Interviewer: What surface of the target does this binder cover?

Designer: It covers the end of a helix and the neighbouring loops on an acyl carrier protein from Hyphomicrobiales, a patch that mixes acidic side chains with prolines. The binder is a nanobody. Every structure and binding outcome here is a computed prediction, not a measurement.

Interviewer: The target sequence is: MSTSTTKLADIIREALELPDTYPADKLMYSETPGWDSLAHMRIVAAVEEHFNIMMELDDITDFSDYDKGRAILIRHGV

The starting nanobody is: EVQLVESGGGLVQAGGSLRLSCVASGIQFSDHSMAWYRQPPGNERDWVATIRDDREYYADSVKGRFTVSRDNAKNTLYLQMNSLEPEDTATYYCWDGKHRIWGQGTLVTVSS

Folding the sequences together gives this model.
């Protein structure tokens, strides 16, 4: 796994107060404990800050799980 | 020193009930995330239930059978387990999301 994908999972885990070993493939909006709309915007902000990107509205809406988050990062060249 | 200690595990027949407790020392519980995880023999540690901001979240495999709660005055997290099945056999761990610490675990064995 690339360093960017590893960091993405860590950002989500930390924001949701999850253990470092929580499976990345189970990180899903509205299914993972605590990942509600408020937490979602905190996650988006943390991703934007860390990767120095700006997510468009379509990106924010599309960011429904870890795999979608990776795709967003790829589209932004990170 | 911050520490979490689970208790209440043991041997129980299928269909039975157990209540697990997790008592914190060195910290005070608040509205932050507290959770139960379990590790079945030979498997990875799986999420069971979370309480955060007085909202409860459950893995699909335990919905309707398990209830998570906490008593902040007693610094205790609870897991009420009803209608237990052999597949619930595991070591159950308490997780404090704010302090990012685990308890040492309590073994639950459900016999058929």
């Amino acid at each position: 796994m690339s360093t960017s994908t590893t960091k993405l999972a860590d950002i989500i885990r930390e924001a949701l107060e999850l253990p470092d070993t929580y499976p990345a493939d189970k990180l899903m909006y509205s299914e993972t404990p605590g990942w509600d709309s408020l937490a979602h915007m905190r996650i988006v902000a943390a991703v934007e800050e860390h990767f120095n990107i700006m997510m468009e509205l379509d990106d924010i809406t599309d960011f429904s799980d870890y795999d979608k988050g990776r795709a967003i990062l790829i589209r932004h060249g990170v | 020193e911050v520490q979490l200690v689970e208790s209440g595990g043991g041997l129980v027949q299928a269909g039975g009930s157990l209540r697990l407790s997790c008592v914190a020392s060195g910290i005070q519980f608040s509205d932050h995330s507290m959770a139960w995880y379990r590790q079945p023999p030979g498997n990875e540690r799986d999420w069971v239930a979370t309480i955060r901001d007085d909202r409860e979240y459950y893995a699909d495999s335990v919905k309707g059978r398990f209830t998570v709660s906490r008593d902040n005055a007693k610094n205790t997290l609870y897991l009420q387990m009803n209608s237990l099945e052999p597949e619930d056999t595991a070591t159950y761990y308490c997780w404090d999301g704010k302090h990012r610490i685990w308890g040492q675990g309590t073994l639950v064995t459900v016999s058929s």

Numbering runs sequentially along each chain, without an antibody scheme, and all mutations are in the binder. The first step changes serine 33 to glutamate and arginine 100 to tyrosine. What do the original residues do?

Designer: Ser33, in CDR1, lies against target Glu17 and shares a backbone hydrogen bond with it. Arg100, in CDR3, hydrogen-bonds to the backbone of target Leu18 and forms a salt bridge with Asp20. With both replaced, predicted affinity decreases, and no reliable pose emerges. Losing the salt bridge or placing an acid beside Glu17 could each be responsible.

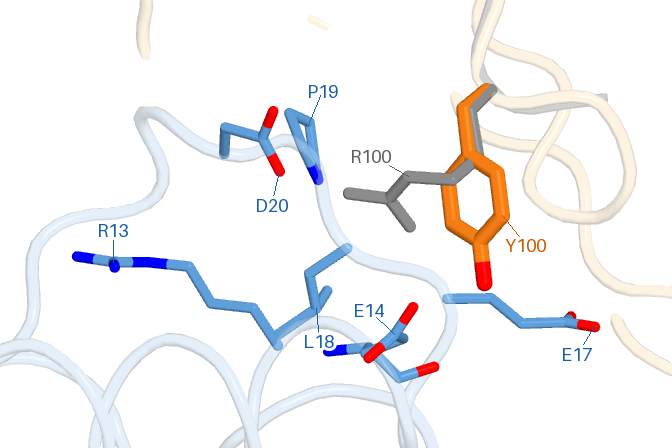
Arginine 100 to tyrosine is overlaid on the earlier pose near target Leu18 and Asp20, with the old side chain gray, the new one orange and target residues blue. The close-ups each come from a single predicted structure, whose polar contacts are dashed; the text goes by what most predictions agree on, which may be fewer bonds.

Interviewer: What about serine 33 to aspartate, tyrosine 57 to histidine and glycine 97 to asparagine?

Designer: Ser33 bonds to target Glu17, Gly97 in CDR3 grazes that same residue, and Tyr57 in CDR2 rests on target Pro33. Predicted affinity decreases, and the binder's placement becomes uncertain. Repulsion between the aspartate and Glu17 is plausible, but the three effects cannot be separated.

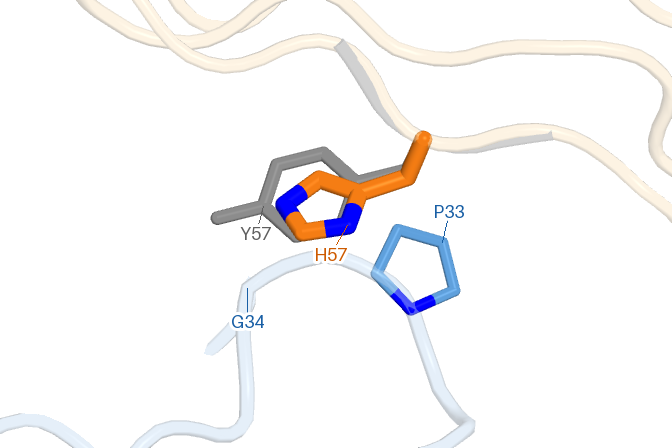
Tyrosine 57 to histidine is overlaid on the earlier pose beside target Pro33 and Gly34.

Interviewer: And threonine 50 to serine alone?

Designer: Thr50, in CDR2, also touches target Pro33. Predicted affinity decreases, with no dependable pose. Serine keeps the hydroxyl but lacks the methyl group, so that small nonpolar contact with the proline ring probably matters. The starting design remains the current lead.

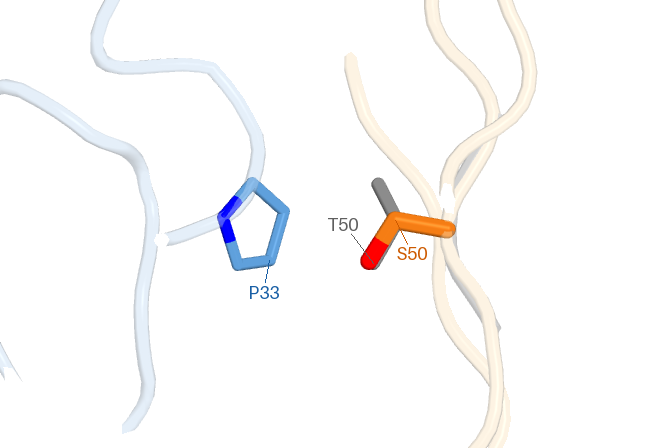
Threonine 50 to serine is overlaid on the earlier pose beside target Pro33.

Interviewer: How does tyrosine 57 to tryptophan fare?

Designer: Tyr57 lies on target Pro33, and with tryptophan there, predicted affinity increases. Trp57 keeps that contact and also reaches target Gly34. The larger ring probably covers more of the loop, where glycine leaves the backbone accessible. This becomes the current lead.

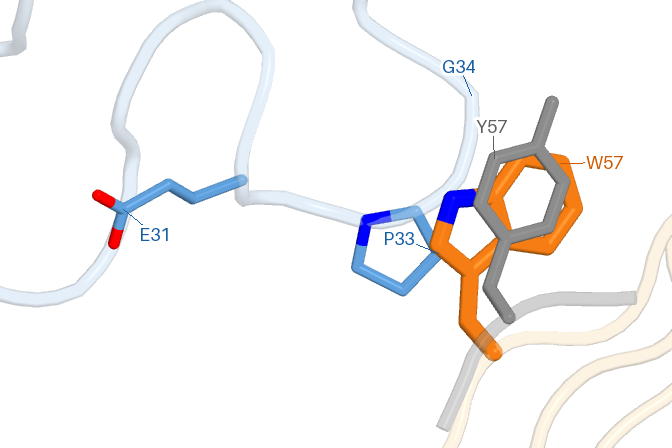
Tyrosine 57 to tryptophan is shown with target Glu31, Pro33 and Gly34.

Interviewer: What about the binder's serine 30 to glycine?

Designer: This CDR1 serine has no lasting contact with the target. Predicted affinity is essentially unchanged. Glycine makes no steady contact either, which likely explains the indifference. The mutation is not kept.

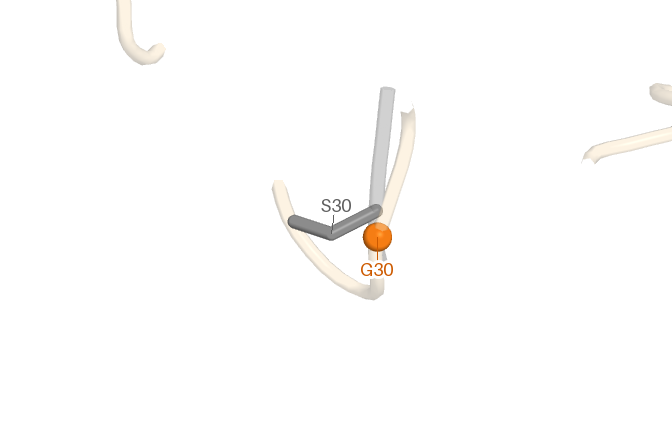
The binder's serine 30 to glycine is shown, with no target residue close enough to draw.

Interviewer: And serine 33 to arginine?

Designer: Ser33 has its backbone hydrogen bond and close contact with target Glu17. Predicted affinity decreases sharply, and the complex has no convincing arrangement. A positive charge might seem suited to a glutamate neighbour, but the site probably lacks room for so long a side chain.

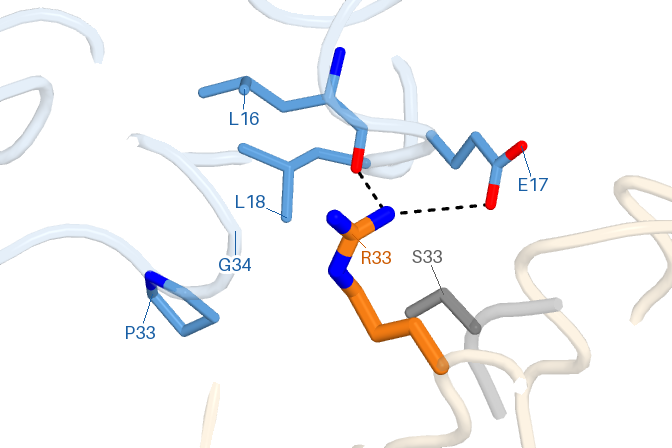
Serine 33 to arginine is shown with target Leu16, Glu17, Leu18 and Pro33.

Interviewer: The next step combines threonine 50 to tryptophan, tryptophan 95 to leucine and lysine 98 to arginine. What happens?

Designer: Thr50 touches target Pro33, and Lys98 only brushes target Glu17. Trp95, in CDR3, hydrogen-bonds to the Glu17 backbone and lies against target Leu18 and Pro19. There is a large decrease in predicted affinity, with no reliable pose. Leucine's side chain cannot form a hydrogen bond, and tryptophan at 50 may crowd Pro33, so either could contribute.

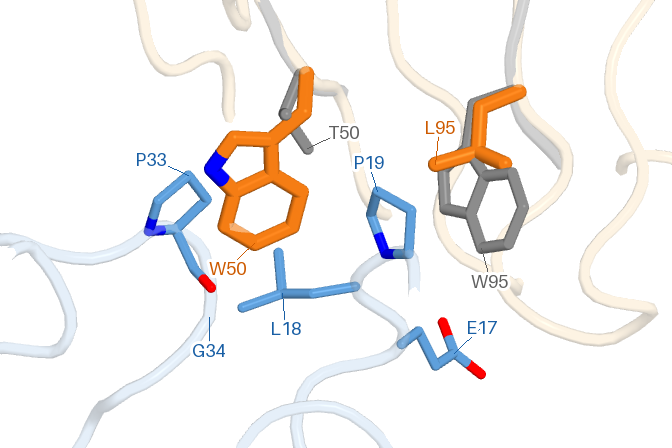
Threonine 50 to tryptophan and tryptophan 95 to leucine are overlaid on the earlier pose near target Glu17, Pro19 and Pro33.

Interviewer: What comes of serine 33 to histidine with threonine 50 to glutamate?

Designer: These small residues sit against target Glu17 and Pro33, respectively. Predicted affinity decreases steeply, and the binder cannot be placed with confidence. Both replacements add bulk, and glutamate brings a charge to a nonpolar ring, so poor fit is a reasonable guess.

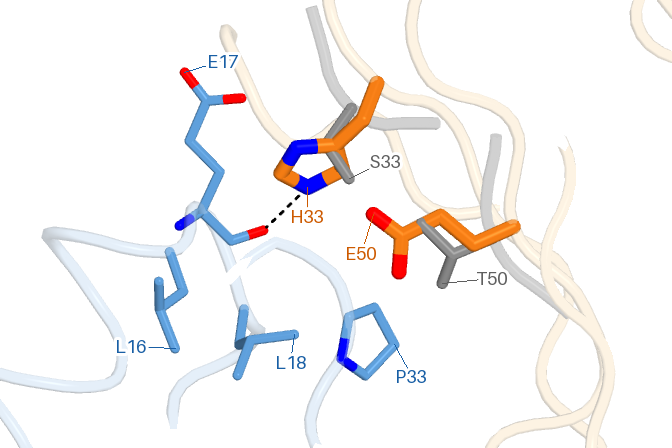
Serine 33 to histidine and threonine 50 to glutamate are shown with target Glu17 and Pro33.

Interviewer: And serine 33 to glycine, tryptophan 57 to glycine and lysine 98 to phenylalanine?

Designer: Ser33 bonds to target Glu17, Lys98 skims it, and Trp57 covers target Pro33 and Gly34. Predicted affinity decreases greatly, leaving the pose unresolved. Removing the whole ring at 57 is a likely cause, although this step does not isolate it.

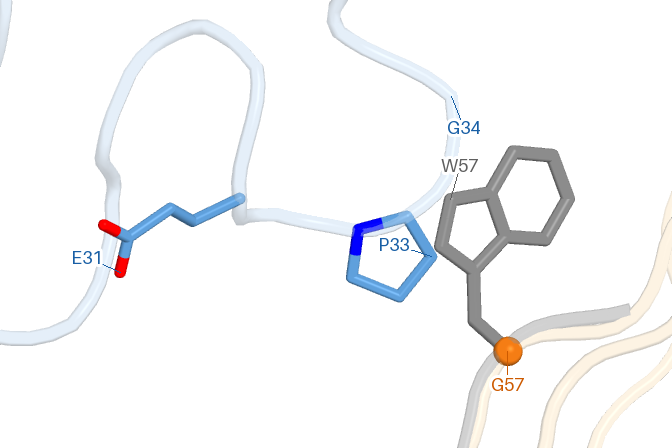
Tryptophan 57 to glycine is overlaid on the earlier pose near target Glu31, Pro33 and Gly34.

Interviewer: What about arginine 52 to phenylalanine with glutamate 56 to leucine?

Designer: Both are in CDR2. Arg52 sits near another positive charge, target Arg42, while Glu56 has no steady contact. Predicted affinity increases. Phe52 settles against target Glu17 and Gly34, and Leu56 remains unengaged. Trading repulsion for aromatic packing is the likeliest explanation, though a contribution from Leu56 cannot be excluded. Both join Trp57 in the current lead.

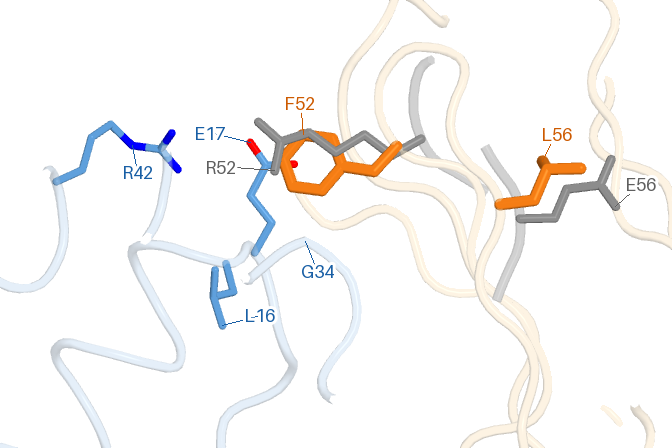
Arginine 52 to phenylalanine and glutamate 56 to leucine are shown with target Glu17, Gly34 and Arg42.

Interviewer: How about histidine 32 to glutamate and arginine 55 to tyrosine?

Designer: His32, in CDR1, lightly touches target Glu17, and Arg55, in CDR2, forms a salt bridge with target Asp36. Predicted affinity decreases sharply, without a trustworthy pose. The new acid may repel Glu17, and tyrosine cannot keep the salt bridge, but their shares are unknown.

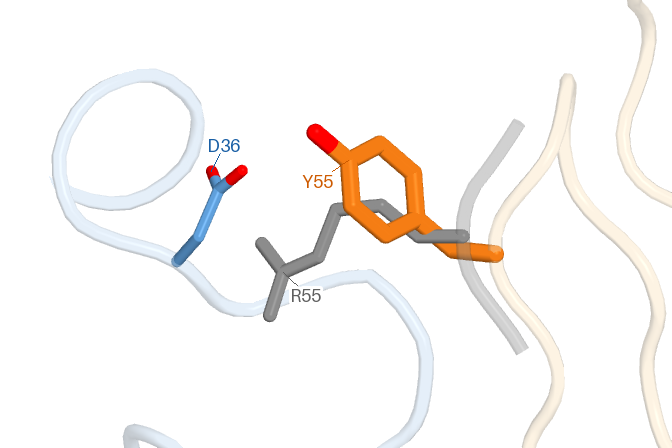
Arginine 55 to tyrosine is shown with target Asp36.

Interviewer: And aspartate 31 to asparagine with tryptophan 57 to tyrosine?

Designer: Asp31, in CDR1, has no regular partner on the target, while Trp57 spans target Pro33 and Gly34. The pair decreases predicted affinity. Asn31 finds no partner either, and Tyr57 holds only Pro33. That agrees with the earlier single mutation at 57 and suggests that the wider ring matters.

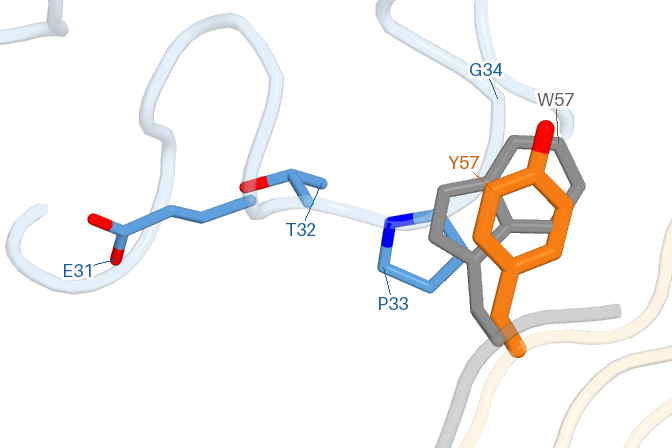
Tryptophan 57 to tyrosine is shown with target Glu31, Thr32, Pro33 and Gly34.

Interviewer: What does arginine 55 to histidine do alone?

Designer: Arg55 pairs with target Asp36, and on replacing it, predicted affinity decreases. His55 makes no stable target contact. The lost salt bridge may be the cost in this setting, though that does not establish that the position needs a positive charge.

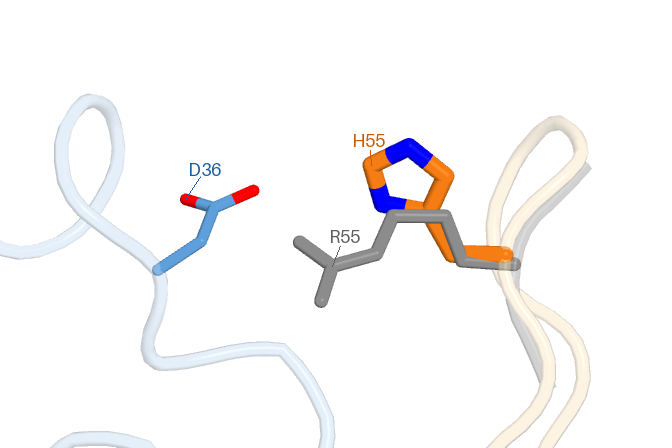
Arginine 55 to histidine is shown with target Asp36.

Interviewer: Next come methionine 34 to valine, aspartate 53 to glycine and arginine 55 to glutamate. What happens?

Designer: Met34 in CDR1 and Asp53 in CDR2 have no steady target contacts, and Arg55 has its bridge to target Asp36. Predicted affinity increases greatly, and all three enter the current lead. Val34 and Gly53 still do not engage the target, and Glu55 puts a negative charge near Asp36, so these contacts do not explain the gain.

Elsewhere, however, Trp57 gains contacts with target Ser30 and Glu31. Glycine allows unusual backbone angles, so perhaps CDR2 shifts and seats the ring more fully. No single mutation can take the credit.

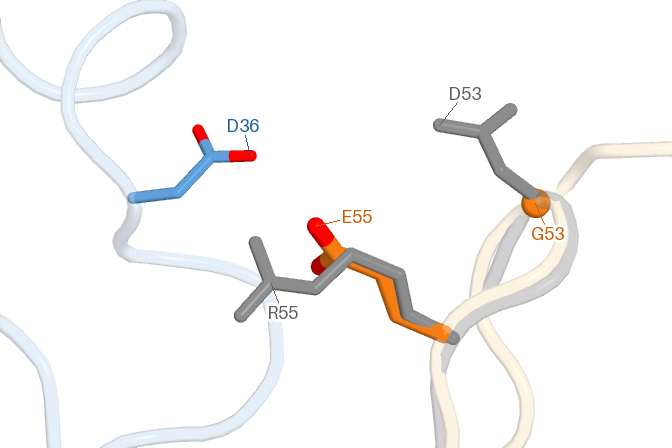
Arginine 55 to glutamate and aspartate 53 to glycine are shown with target Asp36.

Interviewer: What about tryptophan 57 to tyrosine with tryptophan 95 to alanine?

Designer: Trp57 now lies along the target loop from Ser30 to Gly34. Trp95 bonds to the backbone of target Glu17 and covers Leu18 and Pro19. Predicted affinity decreases steeply, and no clear pose remains. Shrinking both side chains probably removes support from both halves of the site.

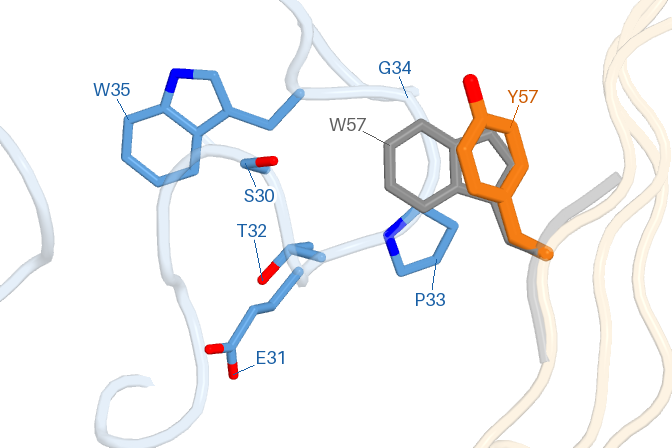
Tryptophan 57 to tyrosine is overlaid on the earlier pose beside target Ser30 through Trp35.

Interviewer: And histidine 32 to tyrosine with tryptophan 95 to lysine?

Designer: His32 just reaches target Glu17, while Trp95 engages the stretch from Glu17 to Pro19. The decrease in predicted affinity is large, and the placement is uncertain. Lysine complements the patch's charge, but a flexible chain is probably a poor substitute for a flat ring. Tyr32 may contribute too.

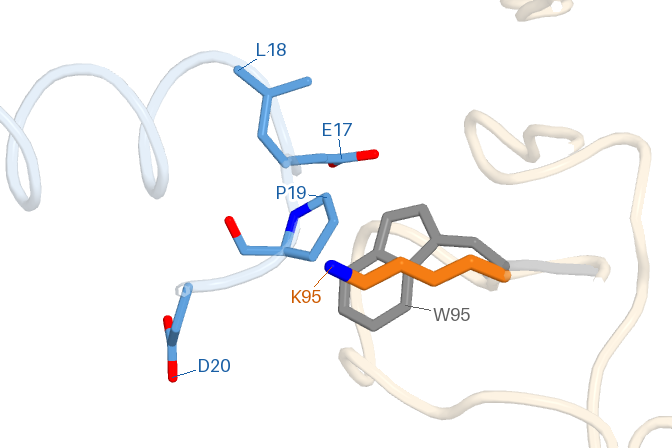
Tryptophan 95 to lysine is overlaid on the earlier pose beside target Glu17 through Asp20.

Interviewer: How does glycine 97 to serine fare?

Designer: Gly97 makes only glancing contact with target Glu17. Predicted affinity decreases sharply, with no reliable pose. So faint a contact does not explain this. There may be no room for a side chain, or CDR3 may need a backbone shape that favors glycine.

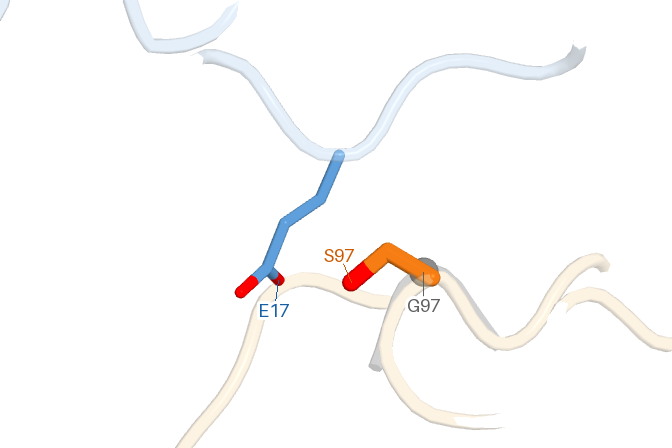
Glycine 97 to serine is overlaid on the earlier pose beside target Glu17.

Interviewer: And glycine 97 to glutamate?

Designer: The starting point is the same light touch on target Glu17. Predicted affinity again decreases greatly, and the pose is unresolved. Charge repulsion could add to the cost, but since neutral serine also fares badly, losing glycine itself is the simpler explanation.

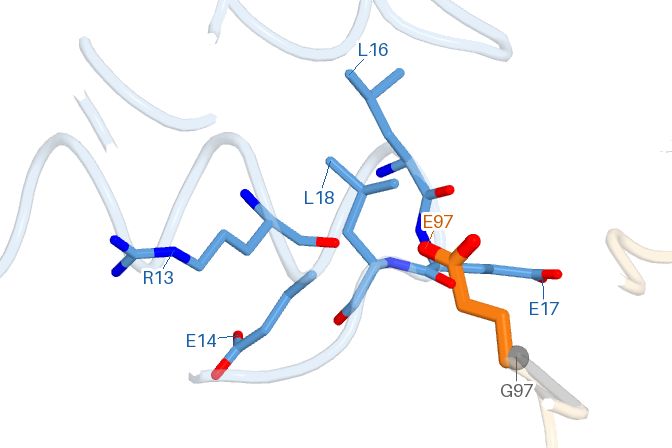
Glycine 97 to glutamate is overlaid on the earlier pose near target Arg13, Glu14 and Glu17.

Interviewer: Which design comes out best overall?

Designer: It carries methionine 34 to valine, arginine 52 to phenylalanine, aspartate 53 to glycine, arginine 55 to glutamate, glutamate 56 to leucine and tyrosine 57 to tryptophan. Its predicted affinity is far above that of the start, and its interface is modelled with confidence.

Its sequence is: EVQLVESGGGLVQAGGSLRLSCVASGIQFSDHSVAWYRQPPGNERDWVATIFGDELWYADSVKGRFTVSRDNAKNTLYLQMNSLEPEDTATYYCWDGKHRIWGQGTLVTVSS

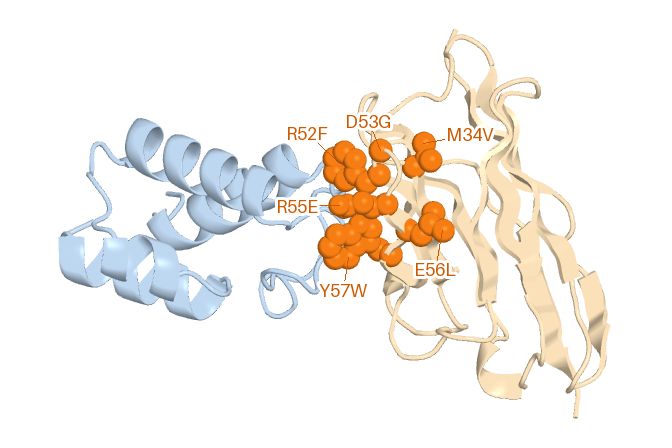
The whole final complex shows the target in pale blue and the binder in pale orange, with side chains that differ from the start as orange spheres.

Interviewer: So what does this target want from a binder?

Designer: The predictions favor aromatic cover around two prolines, supported by hydrogen bonds to the target's backbone. Around target Pro19, the binder supplies Trp95 and the framework residues Tyr37 and Trp102. Trp95 also bonds to the backbone of target Glu17, and Arg100 engages target Leu18 and Asp20. Around target Pro33, the binder supplies Thr50, the framework residue Trp47, and Trp57, whose broad ring does better than tyrosine. The binder's Phe52 links the two halves by touching target Leu16, Glu17 and Gly34. The case for the framework residues rests on modelled contacts alone.

Among these rings, the predictions favor keeping the binder's small residues: serine at 33, threonine at 50 and glycine at 97. They argue against bulk at 33, trimming Thr50 and, from combined mutations, shrinking Trp95 or adding acids beside target Glu17. Charge matching alone is a poor guide, since arginine at 33 lowers predicted affinity and the best design does without the salt bridge to target Asp36. Close fit against the two proline-bearing loops appears to count for more.